Target: acyl carrier protein from Flavobacterium

Target sequence: MNKQETIQELKAIVKPYILNQEAFDSLTEDTDFINDLKINSANLVDVILDIEEKYNILIDNESMERMINVKAAMAIIETKLAEKSSESPEK

Starting antibody Fv (chains numbered sequentially; H: marks heavy, L: light, and target residues have no prefix): VH: QVQLVQSGAEVKKPGASVKVSCKASGYTFTDYRIGWFRQAPGQGLEWIGDINPYSGNTNYNEIFKGKATMTADTSTNTAYMELSSLRSEDTAVYYCSRGLLGLLFGYWGQGTLVTVSS VL: DIQMTQRPDSLSASVGDRVTMSCKSSQSISDPDHDINFLTWYQQKPGQPPKLLIYWANRLASGVPDRFSGSGSGTDFTFTISSLQPEDIATYYCQNHYDTRFTFGQGTKVEIK

Predicted complex (target, then binder):
């Protein structure tokens, strides 16, 4: 997973929901979805759903607990993509 | 094993302050927000706010702004919530929880009873 | 603020019974654009903190038995235990998290006959 590419993809996902343009324009791995971008709880659910759709992954409730900043989101995506690859259909 | 261990019960007079601690273990303390809730006897829960221990950033329920102060000490993996100007209606069990903005997913402290008697 | 009303206040059932309870919000807690309802169900036993069972009205939390389920939309929500077990004795709470003031219902106490 290319980190810079993933950051740009995450910027596109959060853009409809942010209330702080300055923090969005200067987004880094440490950018907090709630306190920096001012995404409310309802819209954080939308971000999670959009991530699931974009990457075709399932984000469980423990992973949602970690969704505090961009770095955490990237780590969750990487982990869930790796889990998805290991769950090949078998018989 | 994830644990949140809270400080013991407190009895306070109106006008005093109380500081409840929540010591985390079994996970990376700075990776998760800590939420604070209270439950008056026989009532449902009330969200007080949450804190991001990585940054120290807080988010407060409007009715607790100016009354509650949340902090985190990453050197001891301990979150704190202080209530000022206590009144009898602040009598409740206070909980810390590991969660995200009002979503009460995984792990909770055991609760701290704060009794305010006049 | 959004008020959450649960019915009944208490119920008593036998092991193996299907148990159903309701939660009604004073205004819609749905996101129609994403078909999401901002409602959570918790289980709380005496002297214990709440335990998450169902989030977004119908999503089962990790490690929660599938006899627990939730349904509903808008203002009217239902929580069901398909086959009541002895360990399910508790009070069940609904909570809205639609806005920043996350309000809870008064609870439904479940007992076994």

Every structure and outcome here comes from a computer prediction, not a laboratory measurement.

## Trial 1: H:Phe105 and L:Ala61

With tryptophan in place of H:Phe105 and glutamine in place of L:Ala61, predicted binding falls far below that of the starting design. The phenylalanine rests against the target's Asn61 and Glu65, while the alanine makes no consistent contact. The variant cannot be placed reliably, so contacts do not explain the loss.

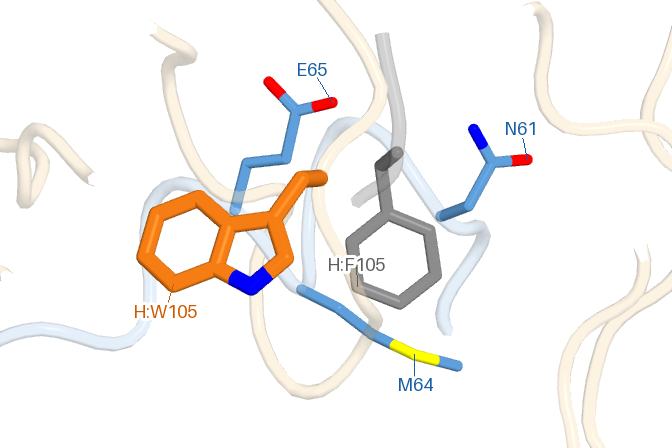
Tryptophan in place of H:Phe105, overlaid on the earlier pose near Asn61, Met64 and Glu65 (old side chain gray, new orange, target blue). In every panel, a dashed line is a polar contact in that particular model; the text counts only contacts that most of the models share.

## Trial 2: H:Arg98 and H:Gly99

Tyrosine in place of H:Arg98 and serine in place of H:Gly99 are strongly disfavored by the calculation. The arginine forms salt bridges with Glu62 and Glu65, and the glycine grazes Glu65. No dependable pose emerges, but losing a positive charge beside these carboxylates is a plausible cost.

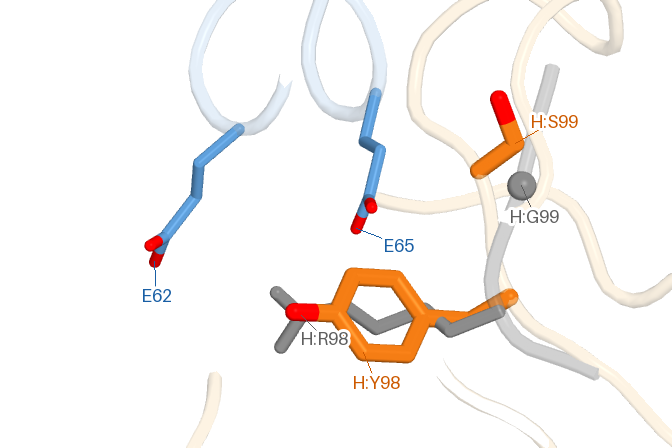
Tyrosine in place of H:Arg98 and serine in place of H:Gly99, overlaid on the earlier pose by Glu62 and Glu65.

## Trial 3: H:Tyr54 and H:Leu101

Arginine in place of H:Tyr54 and asparagine in place of H:Leu101 make binding much less likely, by the model. The tyrosine hydrogen-bonds to Asp30, and the leucine lies against Ile34 and Ser41. A polar amide may suit Ile34 poorly, though the variant's placement is too uncertain to tell.

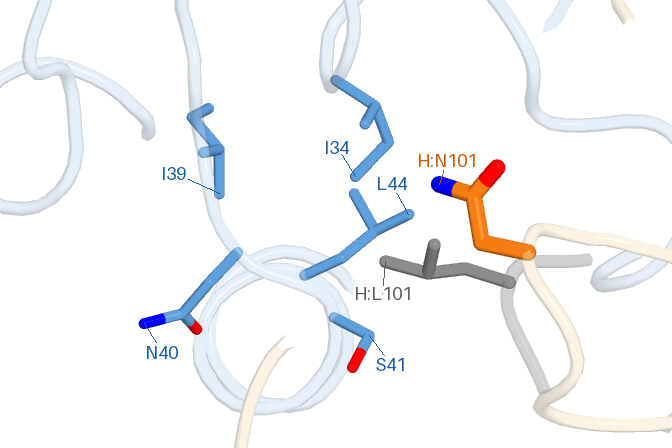
Asparagine in place of H:Leu101, near Ile34, Ser41 and Leu44.

## Trial 4: L:Asp31 and L:Phe38

With serine in place of L:Asp31 and valine in place of L:Phe38, predicted binding is improved, and this design becomes the current lead. In CDR-L1, the aspartate sits near the equally negative Asp46, whereas serine hydrogen-bonds to it. Valine keeps the ring's contacts with Ala42 and Val45. Relief of charge repulsion is a likely contributor, but neither change is made alone, and heavy-chain contacts also rearrange.

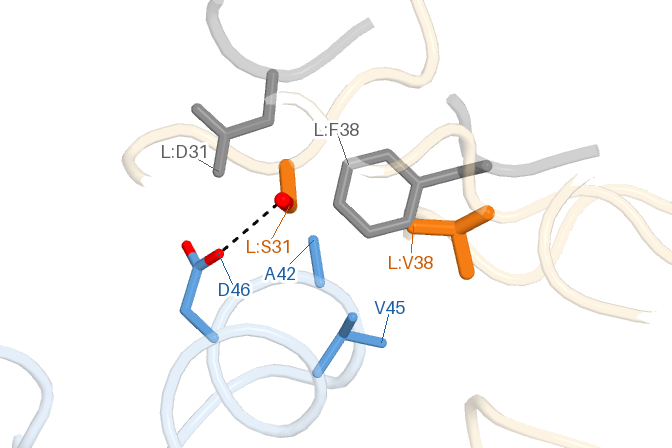
Serine in place of L:Asp31 and valine in place of L:Phe38, with Ala42, Val45 and Asp46.

## Trial 5: L:Ser31 and L:Asp33

Tyrosine in place of L:Ser31 and arginine in place of L:Asp33 are expected to give a weaker binder than the current lead. Tyrosine trades the hydrogen bond to Asp46 for packing against Ala42, Val45 and Asp46. Arginine still bonds to Tyr17 and leaves Asp46 for a salt bridge with Asp50. Elsewhere, H:Arg33 loses its bonds to Asp32 and Asn35, which may outweigh the local gains.

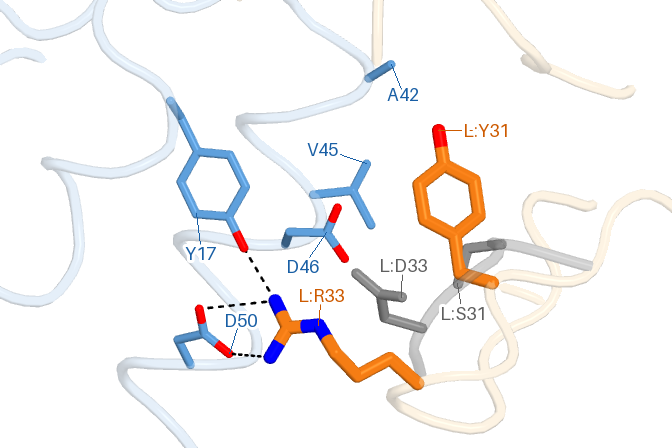
Tyrosine in place of L:Ser31 and arginine in place of L:Asp33 near Tyr17, Asp46 and Asp50, with the earlier binder overlaid.

## Trial 6: L:Tyr55

Lysine in place of L:Tyr55 sharply reduces predicted binding. This framework tyrosine lies against Asn61 and Met64; lysine only hydrogen-bonds to Asn61. H:Leu100 also loses Glu65, Met67 and Ile68, suggesting that the ring supports neighboring packing in a way a flexible, charged chain cannot.

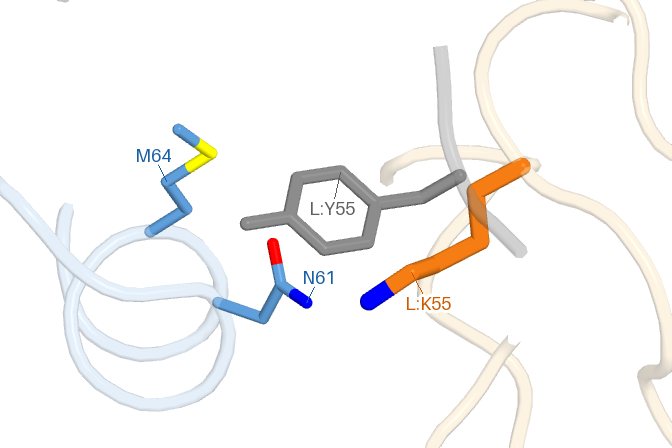
Lysine in place of L:Tyr55, beside Asn61 and Met64.

## Trial 7: L:Ser31 and L:Tyr55

Asparagine in place of L:Ser31, together with glutamine in place of L:Tyr55, is disfavored by the calculation. Asparagine preserves the hydrogen bond to Asp46. Glutamine, like lysine, bonds to Asn61 but gives up Met64, and H:Leu100 loses the same contacts, making the missing ring the likelier cause.

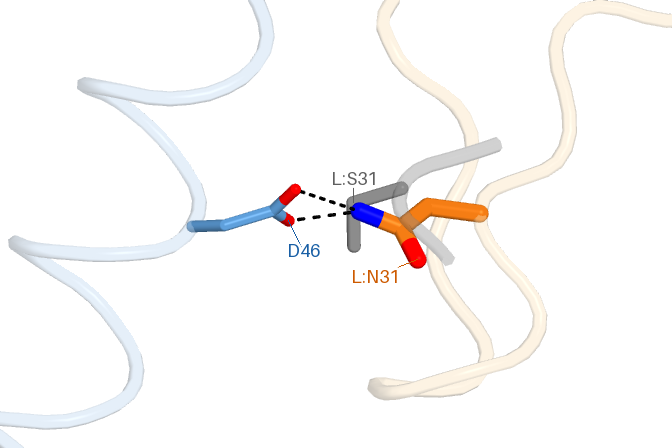
Asparagine in place of L:Ser31 at Asp46, with the earlier binder overlaid.

## Trial 8: H:Asn59 and H:Arg98

With aspartate in place of H:Asn59 and serine in place of H:Arg98, a much weaker binder is expected. The asparagine's hydrogen bond to Asn35 and the arginine's salt bridge to Glu65 vanish without replacement. Both trials removing H:Arg98 fare badly, which points to its charge, although each includes another change.

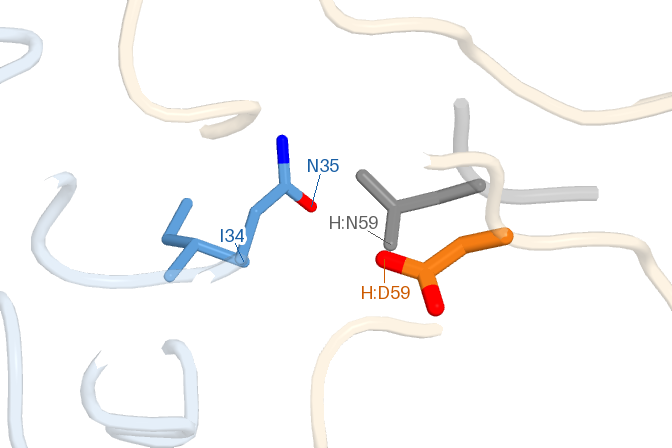
Aspartate in place of H:Asn59, near Ile34 and Asn35.

## Trial 9: L:Ser31

Proline in place of L:Ser31 lowers predicted binding. Unable to donate serine's hydrogen bond, proline only brushes Ala42 and Asp46. The backbone hydrogen bonds linking L:Asp33 and L:His34 to Asp46 go too, perhaps because the rigid ring reshapes the loop.

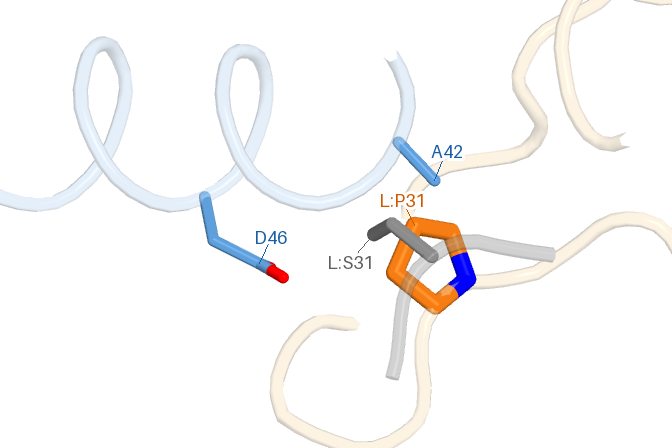
Proline in place of L:Ser31, beside Ala42 and Asp46.

## Trial 10: H:Arg33 and H:Leu103

A design with asparagine in place of H:Arg33 and histidine in place of H:Leu103 is less likely to bind, by the model. The shorter asparagine loses the salt bridge to Asp32, the hydrogen bond to Asn35 and the contact with Ile68. Leucine covers the nonpolar Val45 and Met64, while histidine merely skims Val45. Either loss could be responsible.

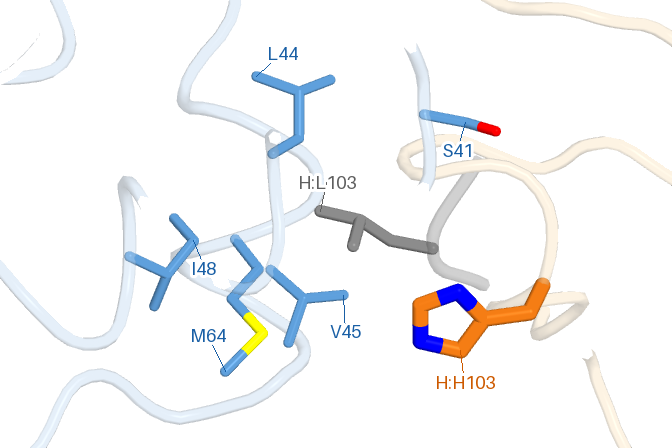
Histidine in place of H:Leu103, near Leu44, Val45 and Met64.

## Trial 11: H:Arg33

Tyrosine in place of H:Arg33 leaves predicted binding essentially unchanged and is not carried forward. Tyrosine replaces the Asp32 salt bridge with a hydrogen bond and still reaches Asn35 and Ile68. Reach and hydrogen bonding therefore seem to matter more here than charge.

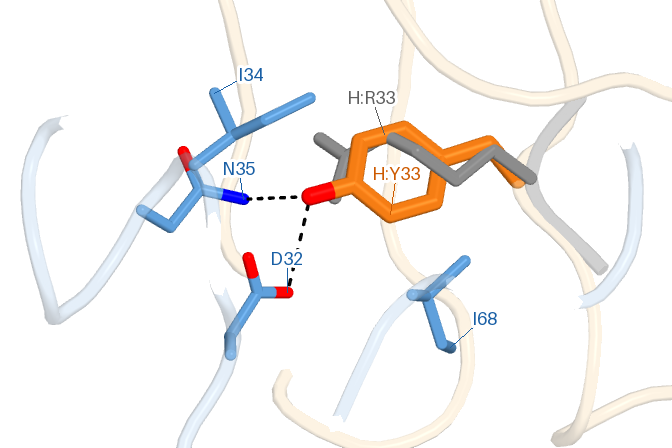
Tyrosine in place of H:Arg33, with Asp32, Asn35 and Ile68.

## Trial 12: L:Tyr55 and L:Tyr98

Glutamate in place of L:Tyr55 and tryptophan in place of L:Tyr98 reduce predicted binding. Tryptophan stays against Ala42 and adds backbone hydrogen bonds with Ser41 and Ala42. Glutamate bonds to Asn61 but abandons Met64, and H:Leu100 again loses Met67 and Ile68. The added bonds apparently fail to compensate.

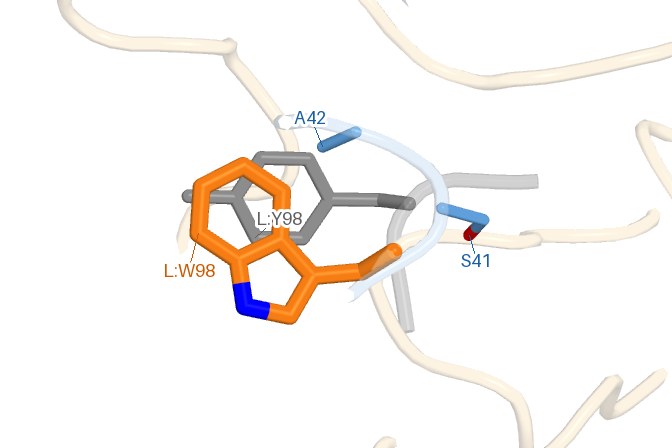
Tryptophan in place of L:Tyr98, beside Ser41 and Ala42.

## Trial 13: L:Ser31

Glycine in place of L:Ser31 is expected to weaken binding. The serine's hydrogen bond to Asp46 disappears, as does the backbone bond between L:Asp33 and Asp46. Since glycine is also uncharged, serine probably contributes more than the removal of repulsion.

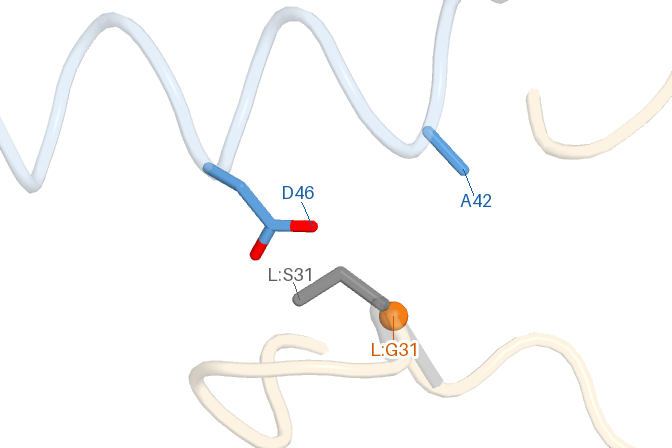
Glycine in place of L:Ser31, near Ala42 and Asp46.

## Trial 14: H:Tyr32 and H:Tyr107

Aspartate in place of H:Tyr32 and leucine in place of H:Tyr107 are disfavored by the calculation. The first tyrosine rests against Glu65 and Arg66, and the second hydrogen-bonds to Glu62. Neither replacement holds a contact and the pose shifts, so one or both rings may help position the heavy chain.

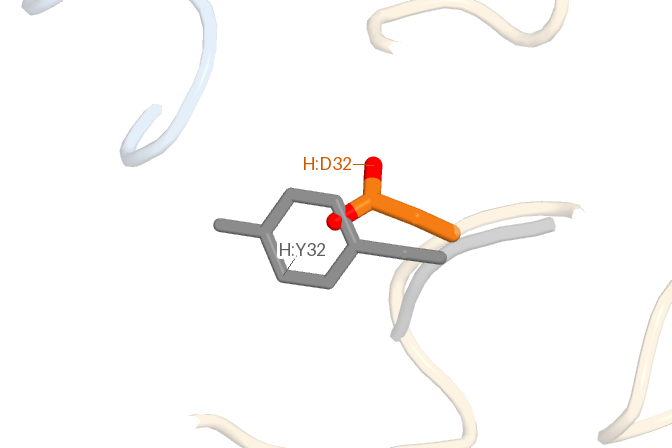
Aspartate in place of H:Tyr32, with the earlier binder overlaid on the new pose.

## Trial 15: L:Ala61

With threonine in place of L:Ala61, predicted binding is about the same, and the current lead stands. Threonine makes fuller contact with the target's Asn61 than alanine does, but this seems to add little.

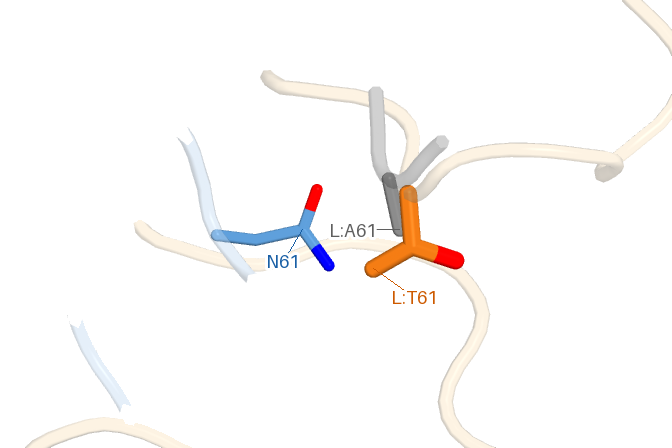
Threonine in place of L:Ala61, beside the target's Asn61.

## Trial 16: L:His97

Glycine in place of L:His97 is favored by the calculation and joins the current lead. The hydrogen bond to Ser41 uses the backbone, so it survives. H:Leu103 gains contact with Ser41 and L:Ser31 with Val45, while H:Leu100 loses Glu65 and Ile68. Removing bulk may let nearby loops settle, though these mixed shifts offer no clear explanation.

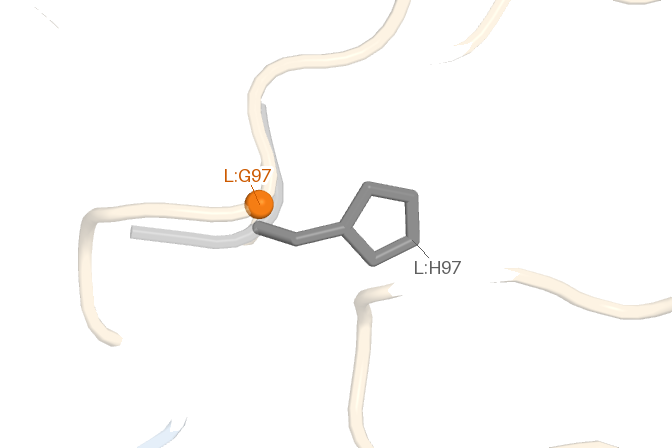
Glycine in place of L:His97.

## Trial 17: L:Val38

Tryptophan in place of L:Val38 makes binding far less likely, by the model, and is dropped. It keeps valine's contact with Val45 and adds Ala42, but H:Asp31 loses its salt bridge to Arg66, H:Leu104 leaves Met64, and H:Gly106 loses its backbone bond to Glu65. The bulky indole may disturb how the heavy chain sits.

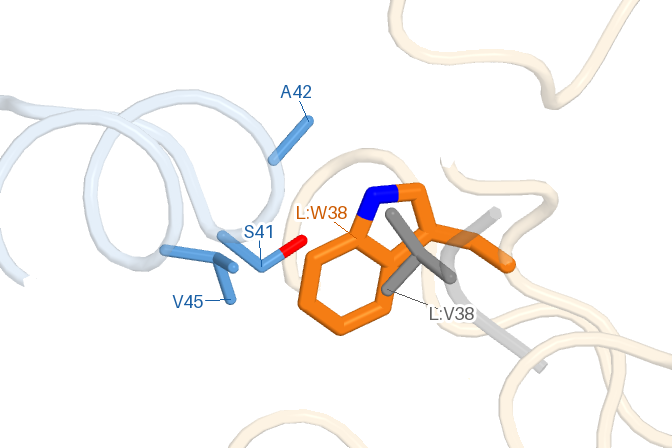
Tryptophan in place of L:Val38, near Ser41, Ala42 and Val45.

## The resulting design

The best design carries serine in place of L:Asp31, valine in place of L:Phe38 and glycine in place of L:His97. It is expected to be a much stronger binder than the start.

Final sequence: VH: QVQLVQSGAEVKKPGASVKVSCKASGYTFTDYRIGWFRQAPGQGLEWIGDINPYSGNTNYNEIFKGKATMTADTSTNTAYMELSSLRSEDTAVYYCSRGLLGLLFGYWGQGTLVTVSS VL: DIQMTQRPDSLSASVGDRVTMSCKSSQSISSPDHDINVLTWYQQKPGQPPKLLIYWANRLASGVPDRFSGSGSGTDFTFTISSLQPEDIATYYCQNGYDTRFTFGQGTKVEIK

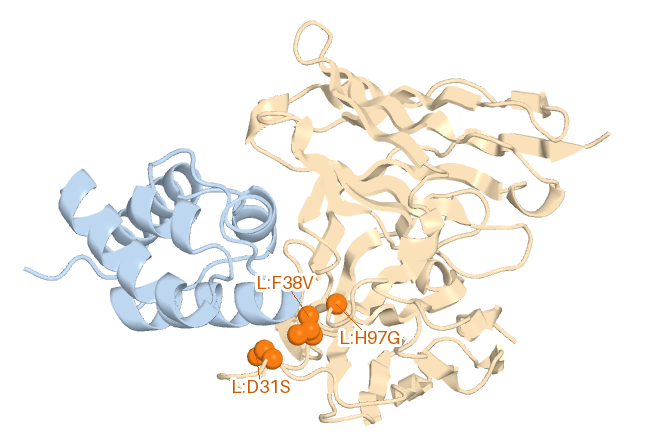
The final complex, with the target pale blue, the binder pale orange and changed side chains as orange spheres.

The predictions favor nonpolar and aromatic cover for the target's Leu44, Val45, Leu49, Met64 and Met67, supplied by H:Leu100, H:Leu103, H:Leu104, L:Tyr55 and L:Trp56. The evidence is clearest for the ring at L:Tyr55. Around this patch they favor partners for acidic residues: a small hydrogen-bond donor at L:31 for Asp46, arginine or tyrosine at H:33 for Asp32, and probably H:Arg98 for Glu65. Paired changes also support keeping H:Tyr32 and H:Tyr107.

Small residues are favored at L:38 and L:97. By the model, the things to avoid are tryptophan at L:38, flexible polar replacements for L:Tyr55, and proline, glycine or probably aspartate at L:31.